Variants of a nanobody against a Bacteroidales virulence protein

Target, a virulence protein from Bacteroidales: MSRGIITISETDAVTMPTAPVWMMQFEIADLFGVFSCNVRKAIRAIYKNNELNEADTMRYIRQPDGISYDVYNLELVIAIAFRICSKESALFRRFIINEISTTKRETPVTLFVSCGRSNNRWYS

Starting nanobody, numbered sequentially along the chain: QVQLVESGGGLVQPGGSLRLSCVASGFTFSPNSLGIYGWFRQAPGKEREGLSLILNERNGPTSYSDSVKGRFTISRDNAKNTVYLQMNSLKPEDTAVYYCVAGPVSSSSLNPYWGQGTQVTVSS

Modelled complex:
């Protein structure tokens, strides 16, 4: 299956993939500039504390040739970013905040209910 | 209809404190799924600034911008569907309209709902 991988460039730019995010522990560790053991500890804490449901945020990928691995979705990657203290995790947390600030917010959906706010866009 | 209503703004002297509240209605997060609450502000003539995000899980991690770290504290009360921003040691440069955001996060959307804003003015 095609897996979306998040990366941070040498110029500190976060690149979001177009495919759905599904990342292995070592890919998450590379993203946040930490060791895989730090990522595994964060994942264990998230699931132990019921912050996210494992069945909804993790998949086991079984390969016909015998190599199998676990992958984690965007929700878990974000939750990890808010537990790890690194330059890269701080960049990622700021990227998330900035994406929210710049996404289409929109206009109130007020088509036939009410008064839009000076915006003339109907679609989100 | 989803609504986010901020309150608690007003005029305060430098060094003072305010507590903002944001009550959300018209949506609920699924149990054990990722959602966010956050605070943003916009001062006259400036770009909107992201202050903090908190996740919706029980022990949700928090993050703060450098401009408010140590002075502001985000918290939430899921039973009241309410997020708070405790603002201490206020400075004139904290004068702005403060907005709350809330909503689900998924691999395809970082587009939470926004409140109408509440004015905070810090002056002698």
């Amino acid at each position: 299956m095609s897996r979306g991988i998040i990366t941070i460039s040498e110029t500190d730019a976060v690149t979001m993939p177009t495919a759905p995010v599904w990342m292995m522990q070592f890919e998450i560790a590379d993203l946040f500039g930490v060791f895989s053991c730090n990522v595994r500890k964060a994942i264990r804490a998230i699931y132990k504390n019921n912050e996210l449901n494992e069945a909804d945020t993790m998949r086991y990928i079984r390969q016909p040739d015998g190599i199998s691995y676990d992958v984690y979705n965007l929700e878990l990657v974000i939750a990890i970013a808010f537990r790890i203290c690194s330059k890269e995790s701080a960049l990622f947390r700021r990227f998330i905040i900035n994406e929210i600030s710049t996404t289409k917010r929109e206009t109130p959906v007020t088509l036939f209910v009410s008064c839009g706010r000076s915006n003339n866009r109907w679609y989100s | 209809q989803v609504q986010l209503v901020e309150s608690g703004g007003g005029l305060v002297q430098p060094g003072g404190s305010l507590r903002l509240s944001c009550v959300a209605s018209g949506f609920t997060f699924s149990p054990n799924s990722l959602g966010i609450y956050g605070w943003f502000r916009q001062a006259p003539g400036k770009e909107r600034e992201g202050l903090s995000l908190i996740l919706n899980e029980r022990n949700g991690p928090t993050s703060y911008s450098d401009s408010v770290k140590g002075r502001f504290t985000i918290s939430r009360d899921n039973a009241k569907n309410t997020v708070y921003l405790q603002m201490n040691s206020l400075k004139p440069e904290d004068t702005a309209v403060y907005y709350c955001v809330a909503g689900p996060v998924s691999s395809s959307s970082l587009n939470p709902y926004w409140g109408q804003g509440t004015q905070v003015t810090v002056s002698s």

All structures and binding outcomes described here come from prediction, and none has been measured.

1. Ser33Pro, in CDR1, is predicted to impair binding severely relative to the starting design. The serine only grazes target Leu52 and Glu75, yet the proline variant cannot be placed reliably on the target. With so little contact to lose, the likelier cause is that proline restricts the backbone and distorts the loop.

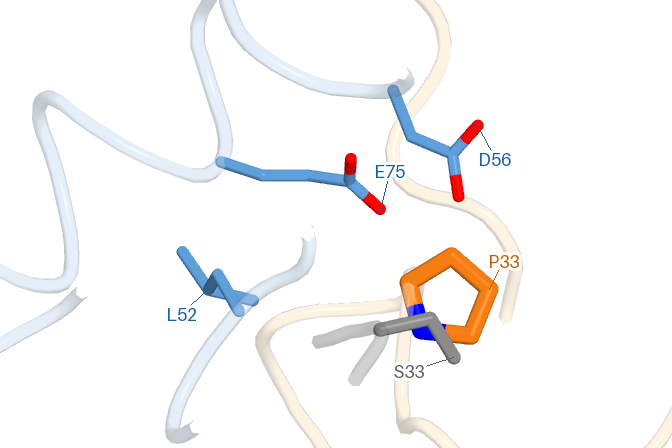
Ser33Pro near target Leu52, Asp56 and Glu75, with the old side chain in gray, the new one in orange and target residues in blue. These views use one predicted model apiece and draw its polar contacts as dashes; only those that persist from model to model count as bonds in the text.

2. Leu34Met, also in CDR1, is computed to be strongly unfavorable. The leucine rests against Glu75 and Ile78 on a target helix, whereas methionine yields no dependable model of the complex. Both side chains are hydrophobic, so the site may need the branched, less flexible shape of leucine.

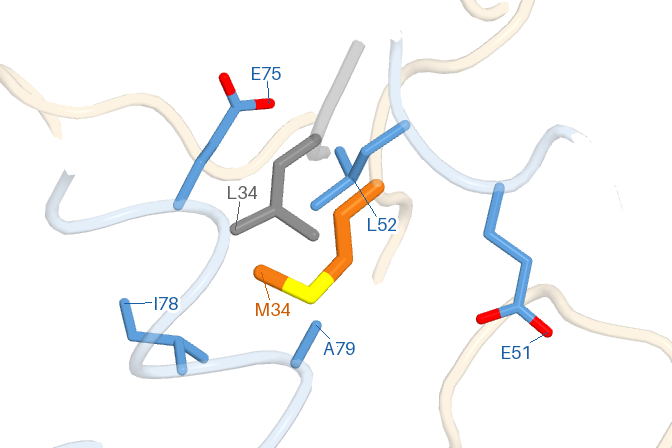
Leu34Met beside target Leu52, Glu75 and Ile78.

3. Leu34Met+Glu57Pro is predicted to diminish binding, though less than Leu34Met alone. The binding mode is again uncertain. In the starting design, Glu57 of CDR2 lies against target Glu51, bringing two negative charges together. Removing one of them may partly offset the loss of the leucine.

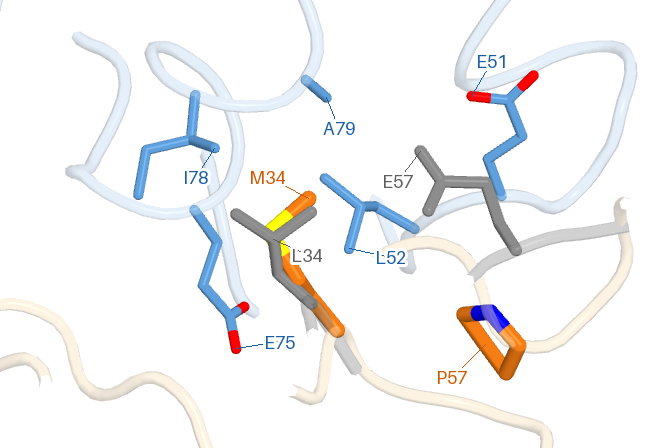
Leu34Met+Glu57Pro with target Glu51, Glu75 and Ile78.

4. Val105Tyr+Pro112Ile, in CDR3, is predicted to be highly deleterious. Val105 originally brushes target Glu75 and Ile78, and Pro112 sits against target Ile100. The variant has no trustworthy placement. Tyrosine may be too bulky, or the loop may need the rigidity of proline, but the two effects cannot be separated here.

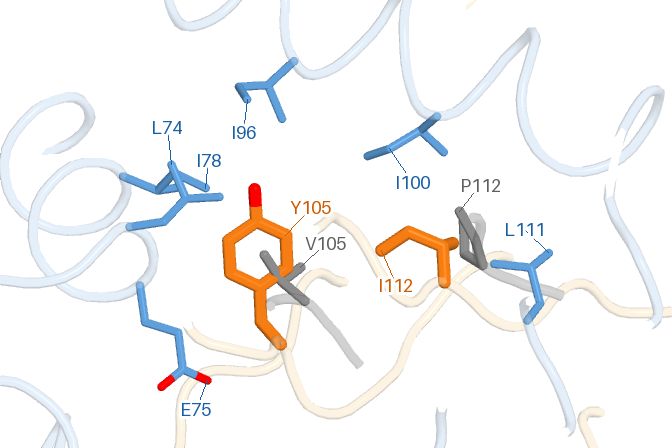
Val105Tyr+Pro112Ile with target Glu75, Ile78 and Ile100.

5. Pro112Gly is predicted to diminish binding sharply. It removes the ring that meets target Ile100 and leaves the complex poorly defined. Glycine offers no side chain and loosens the backbone, so proline plausibly contributes both a nonpolar contact and a steadier CDR3.

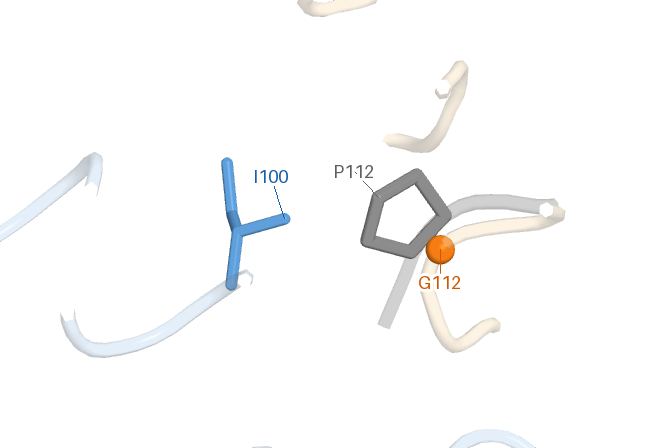
Pro112Gly laid onto the earlier design's pose, beside target Ile100.

6. Glu57Thr+Asn59Gly, in CDR2, is predicted to boost binding greatly. Thr57 keeps the contact with target Glu51 without the repelling charge, while position 59 makes no lasting contact as either residue. Relief of repulsion is a reasonable explanation and agrees with variant 3, although glycine could also help the loop turn. Both edits are carried forward in the best design so far.

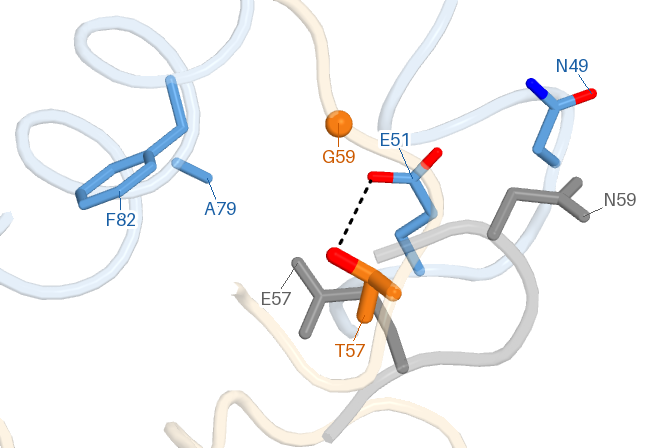
Glu57Thr+Asn59Gly with target Asn49, Glu51, Ala79 and Phe82.

7. Gly35Ile, in CDR1, is predicted to improve binding further. Neither residue engages the target steadily, but binder Leu34 gains a contact with target Leu52, and binder Val105 settles against target Glu75. The β-branched isoleucine may act indirectly, stiffening CDR1 and positioning nearby side chains. The edit is retained.

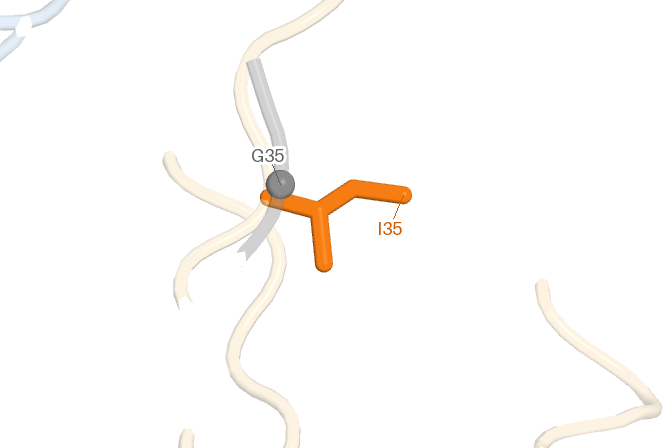
Gly35Ile, with no target residue near enough to be drawn.

8. Leu34Lys is computed to be strongly unfavorable relative to the best design so far. The leucine nestles among target Leu52, Glu75 and Ile78, and its backbone forms a hydrogen bond to that glutamate. Lysine gives no reliable complex. Placing a charge in this partly nonpolar site probably costs more than pairing with the glutamate could repay.

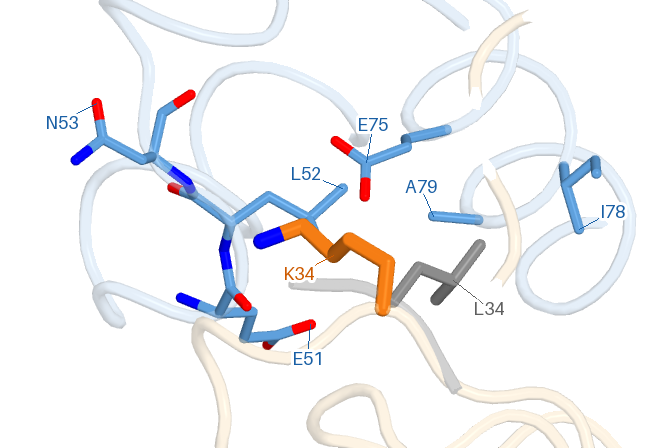
Leu34Lys laid onto the earlier design's pose, among target Leu52, Glu75 and Ile78.

9. Ser33Asp is predicted to be neutral and is not kept. Serine skims target Leu52 and Glu75, and aspartate skims only the leucine. Tolerance of a new charge suggests that this side chain is peripheral, and that the proline in variant 1 acts through the backbone.

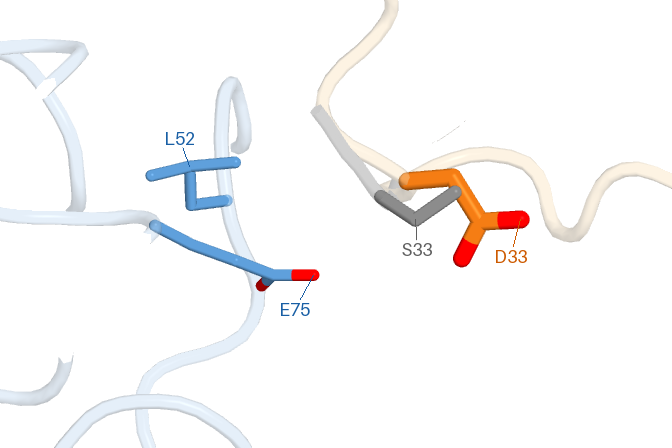
Ser33Asp near target Leu52 and Glu75.

10. Leu34Ser+Gly60His is predicted to impair binding severely. No convincing arrangement of the complex emerges. Serine is probably too small and polar to replace leucine against target Leu52 and Ile78. In CDR2, Gly60 shares a main-chain hydrogen bond with target Phe82 that histidine might disturb, so either edit could be responsible.

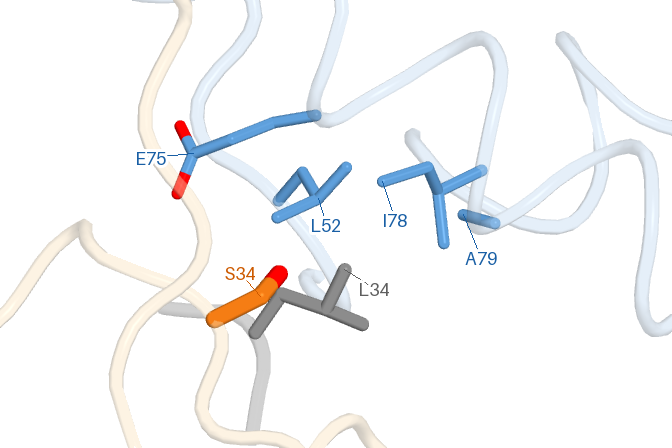
Leu34Ser with target Leu52, Glu75, Ile78 and Ala79.

11. Thr57Asn+Ser106Thr is predicted to be deleterious. Asn57 gains a hydrogen bond to target Glu51 but lacks the threonine's contact with target Leu52. In CDR3, position 106 remains marginal, near target Leu74. The binder also shifts, bringing its Arg58 close to the like-charged target Arg83. These costs may outweigh the added hydrogen bond, though neither edit is tested alone.

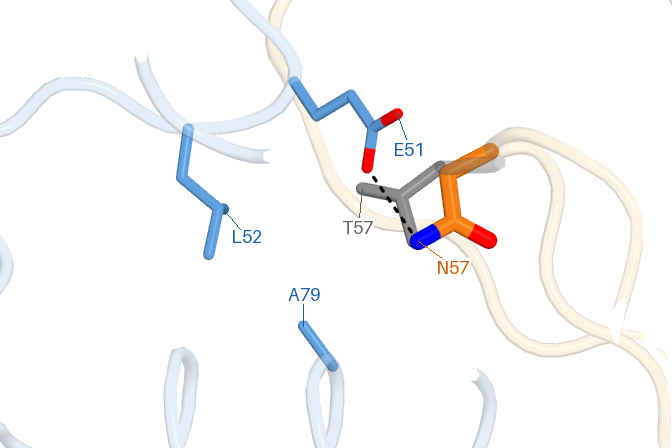
Thr57Asn beside target Glu51, Leu52 and Ala79.

12. Leu55Ile, in CDR2, is computed to be unfavorable. Leucine spans target Ile78 and Phe82, about one helical turn apart, whereas isoleucine reaches only the phenylalanine and the binder moves. Branching closer to the backbone appears to suit this hydrophobic surface less well, even at the same side-chain size.

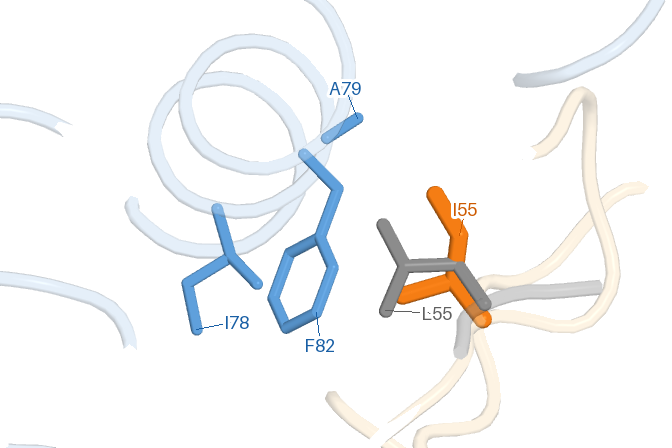
Leu55Ile with target Ile78, Ala79 and Phe82.

13. Ser33Met+Leu53Val is predicted to be beneficial. Met33, like serine, only grazes the target, and Val53 in CDR2 keeps the leucine's contacts with target Phe82, Ile96, Ile97 and Ile100. The binder resettles so that its Ser63, Pro104 and Ser107 meet target Ile97, Arg105 and Pro20, respectively. Meanwhile, framework Phe40 leaves target Ile97 and Ile100, and framework Trp114 no longer packs against the latter. The smaller valine may permit this seating, but its role is not isolated. Both edits join the best design so far.

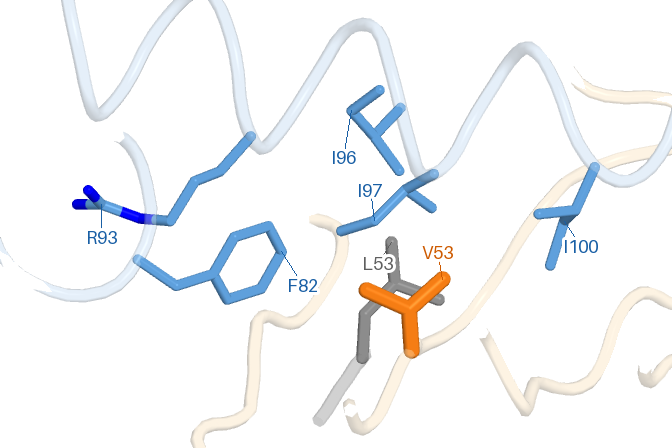
Leu53Val among target Phe82, Ile96, Ile97 and Ile100.

14. Asn111Tyr, in CDR3, is predicted to diminish binding greatly. Asparagine lies against Thr103 and Arg105 in a target loop, while tyrosine makes only glancing contact with target Ile67 and Tyr69. Binder Arg48 also loses its hydrogen bond to the backbone of target Ser101, and binder Val53 parts from target Ile96. The aromatic ring may be too large for the original site.

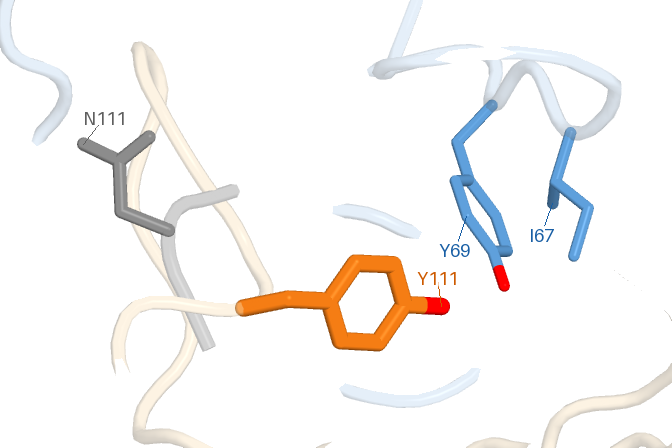
Asn111Tyr near target Ile67 and Tyr69, with the old binder laid onto the new pose.

15. Thr57Ile+Gly59Asn is predicted to impair binding. Ile57 still touches target Glu51, and the restored Asn59 makes no steady contact. Despite some new packing elsewhere, binder Asn32 loses its main-chain hydrogen bond with target Asn53, and binder Arg58 and Pro104 leave target Asn49 and Arg105, respectively. CDR2 may prefer the smaller, polar threonine, the flexible glycine, or both.

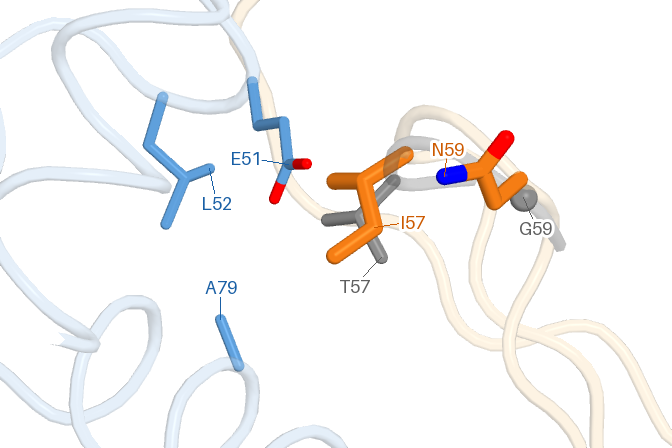
Thr57Ile+Gly59Asn with target Glu51, Leu52 and Ala79.

16. Gly26Asp, in CDR1, is computed to be unfavorable. Neither residue holds a target contact, so local interactions do not explain the result. The binder shifts: its Asn32 separates from target Asn53, its Arg48 bonds to target Thr103 in place of Ser101, and its Phe40 regains target Ile97 and Ile100. Replacing glycine may alter the shape of CDR1.

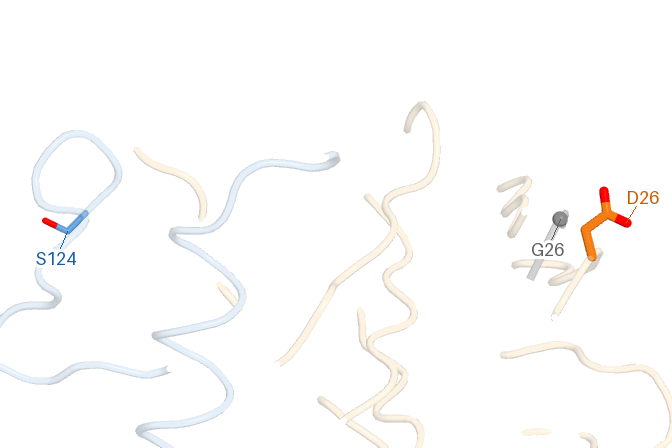
Gly26Asp near target Ser124.

17. Pro104Gln+Asn111Tyr, in CDR3, is predicted to be highly deleterious. Gln104 loses the proline's contact with target Arg105, while Tyr111 touches that arginine but not target Thr103. In the shifted complex, hydrogen bonds from binder Asn32 and Arg48 break, and Arg48 approaches the positive charge of target Lys104. Variant 14 suggests that the tyrosine could suffice for this outcome, leaving the effect of glutamine uncertain.

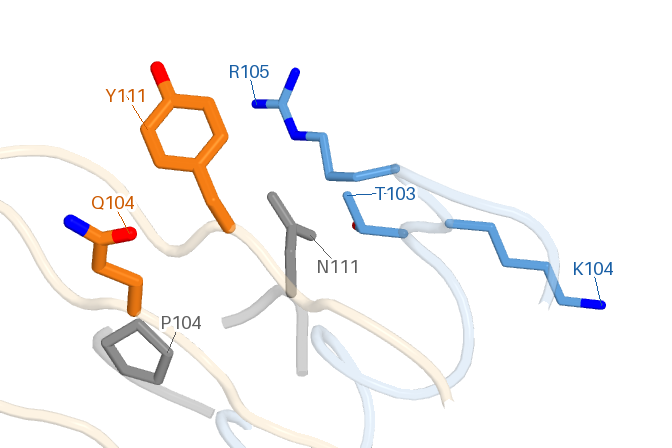
Pro104Gln+Asn111Tyr with target Thr103, Lys104 and Arg105.

18. Phe29Trp+Asn32Asp, in CDR1, is predicted to diminish binding. Phe29 rests on target Trp122, a contact the larger tryptophan does not sustain. Asn32 forms hydrogen bonds with the backbone of target Asn50 and Asn53. Asp32 still touches the latter but loses both bonds and sits near target Asp56. Lost aromatic packing, lost hydrogen bonds and charge repulsion may all contribute.

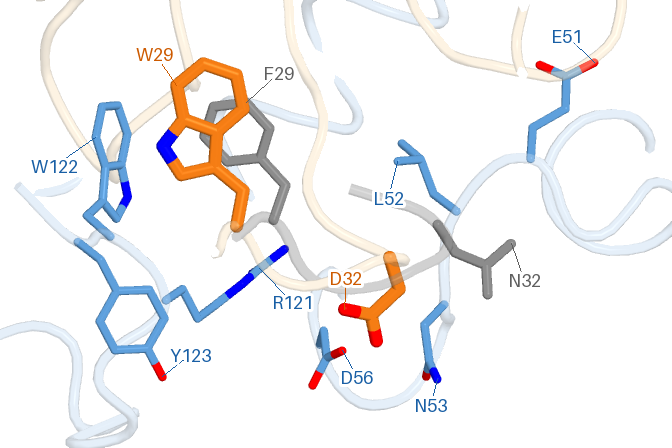
Phe29Trp+Asn32Asp with target Asn53, Asp56 and Trp122.

The best design overall is variant 13, which carries Ser33Met+Gly35Ile+Leu53Val+Glu57Thr+Asn59Gly. Together these edits are predicted to improve binding greatly over the starting design, and the interface is modelled with confidence.

Final sequence: QVQLVESGGGLVQPGGSLRLSCVASGFTFSPNMLIIYGWFRQAPGKEREGLSVILNTRGGPTSYSDSVKGRFTISRDNAKNTVYLQMNSLKPEDTAVYYCVAGPVSSSSLNPYWGQGTQVTVSS

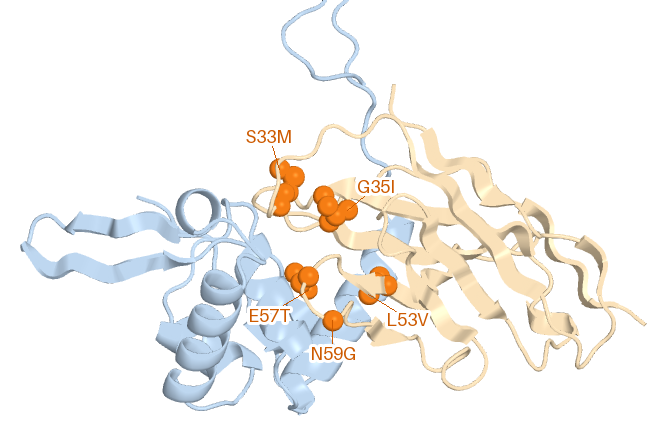
The final complex, with the target in pale blue, the binder in pale orange and side chains that differ from the start as orange spheres.

The predictions favor a binder that covers the target's helices with closely fitted hydrophobic side chains. Leucine is preferred at binder position 34, against target Leu52, Glu75 and Ile78, and at position 55, across target Ile78 and Phe82. Even conservative replacements at these two positions are computed to be unfavorable. Binder Val53, favored together with Met33, covers target Phe82, Ile96, Ile97 and Ile100. Binder Pro112 also meets that last residue, and Ile35 appears to support CDR1 indirectly.

Around this core, the models favor an uncharged threonine at binder position 57, facing target Glu51, in combination with Gly59. They also favor keeping binder Asn32 for hydrogen bonds to the target backbone, Phe29 against target Trp122, and the compact Asn111 beside target Thr103 and Arg105. On the binder, they argue against acidic side chains facing target Glu51 or Asp56, charged or small polar residues at 34, proline at 33, aspartate at 26, tyrosine at 111 and loss of the proline at 112.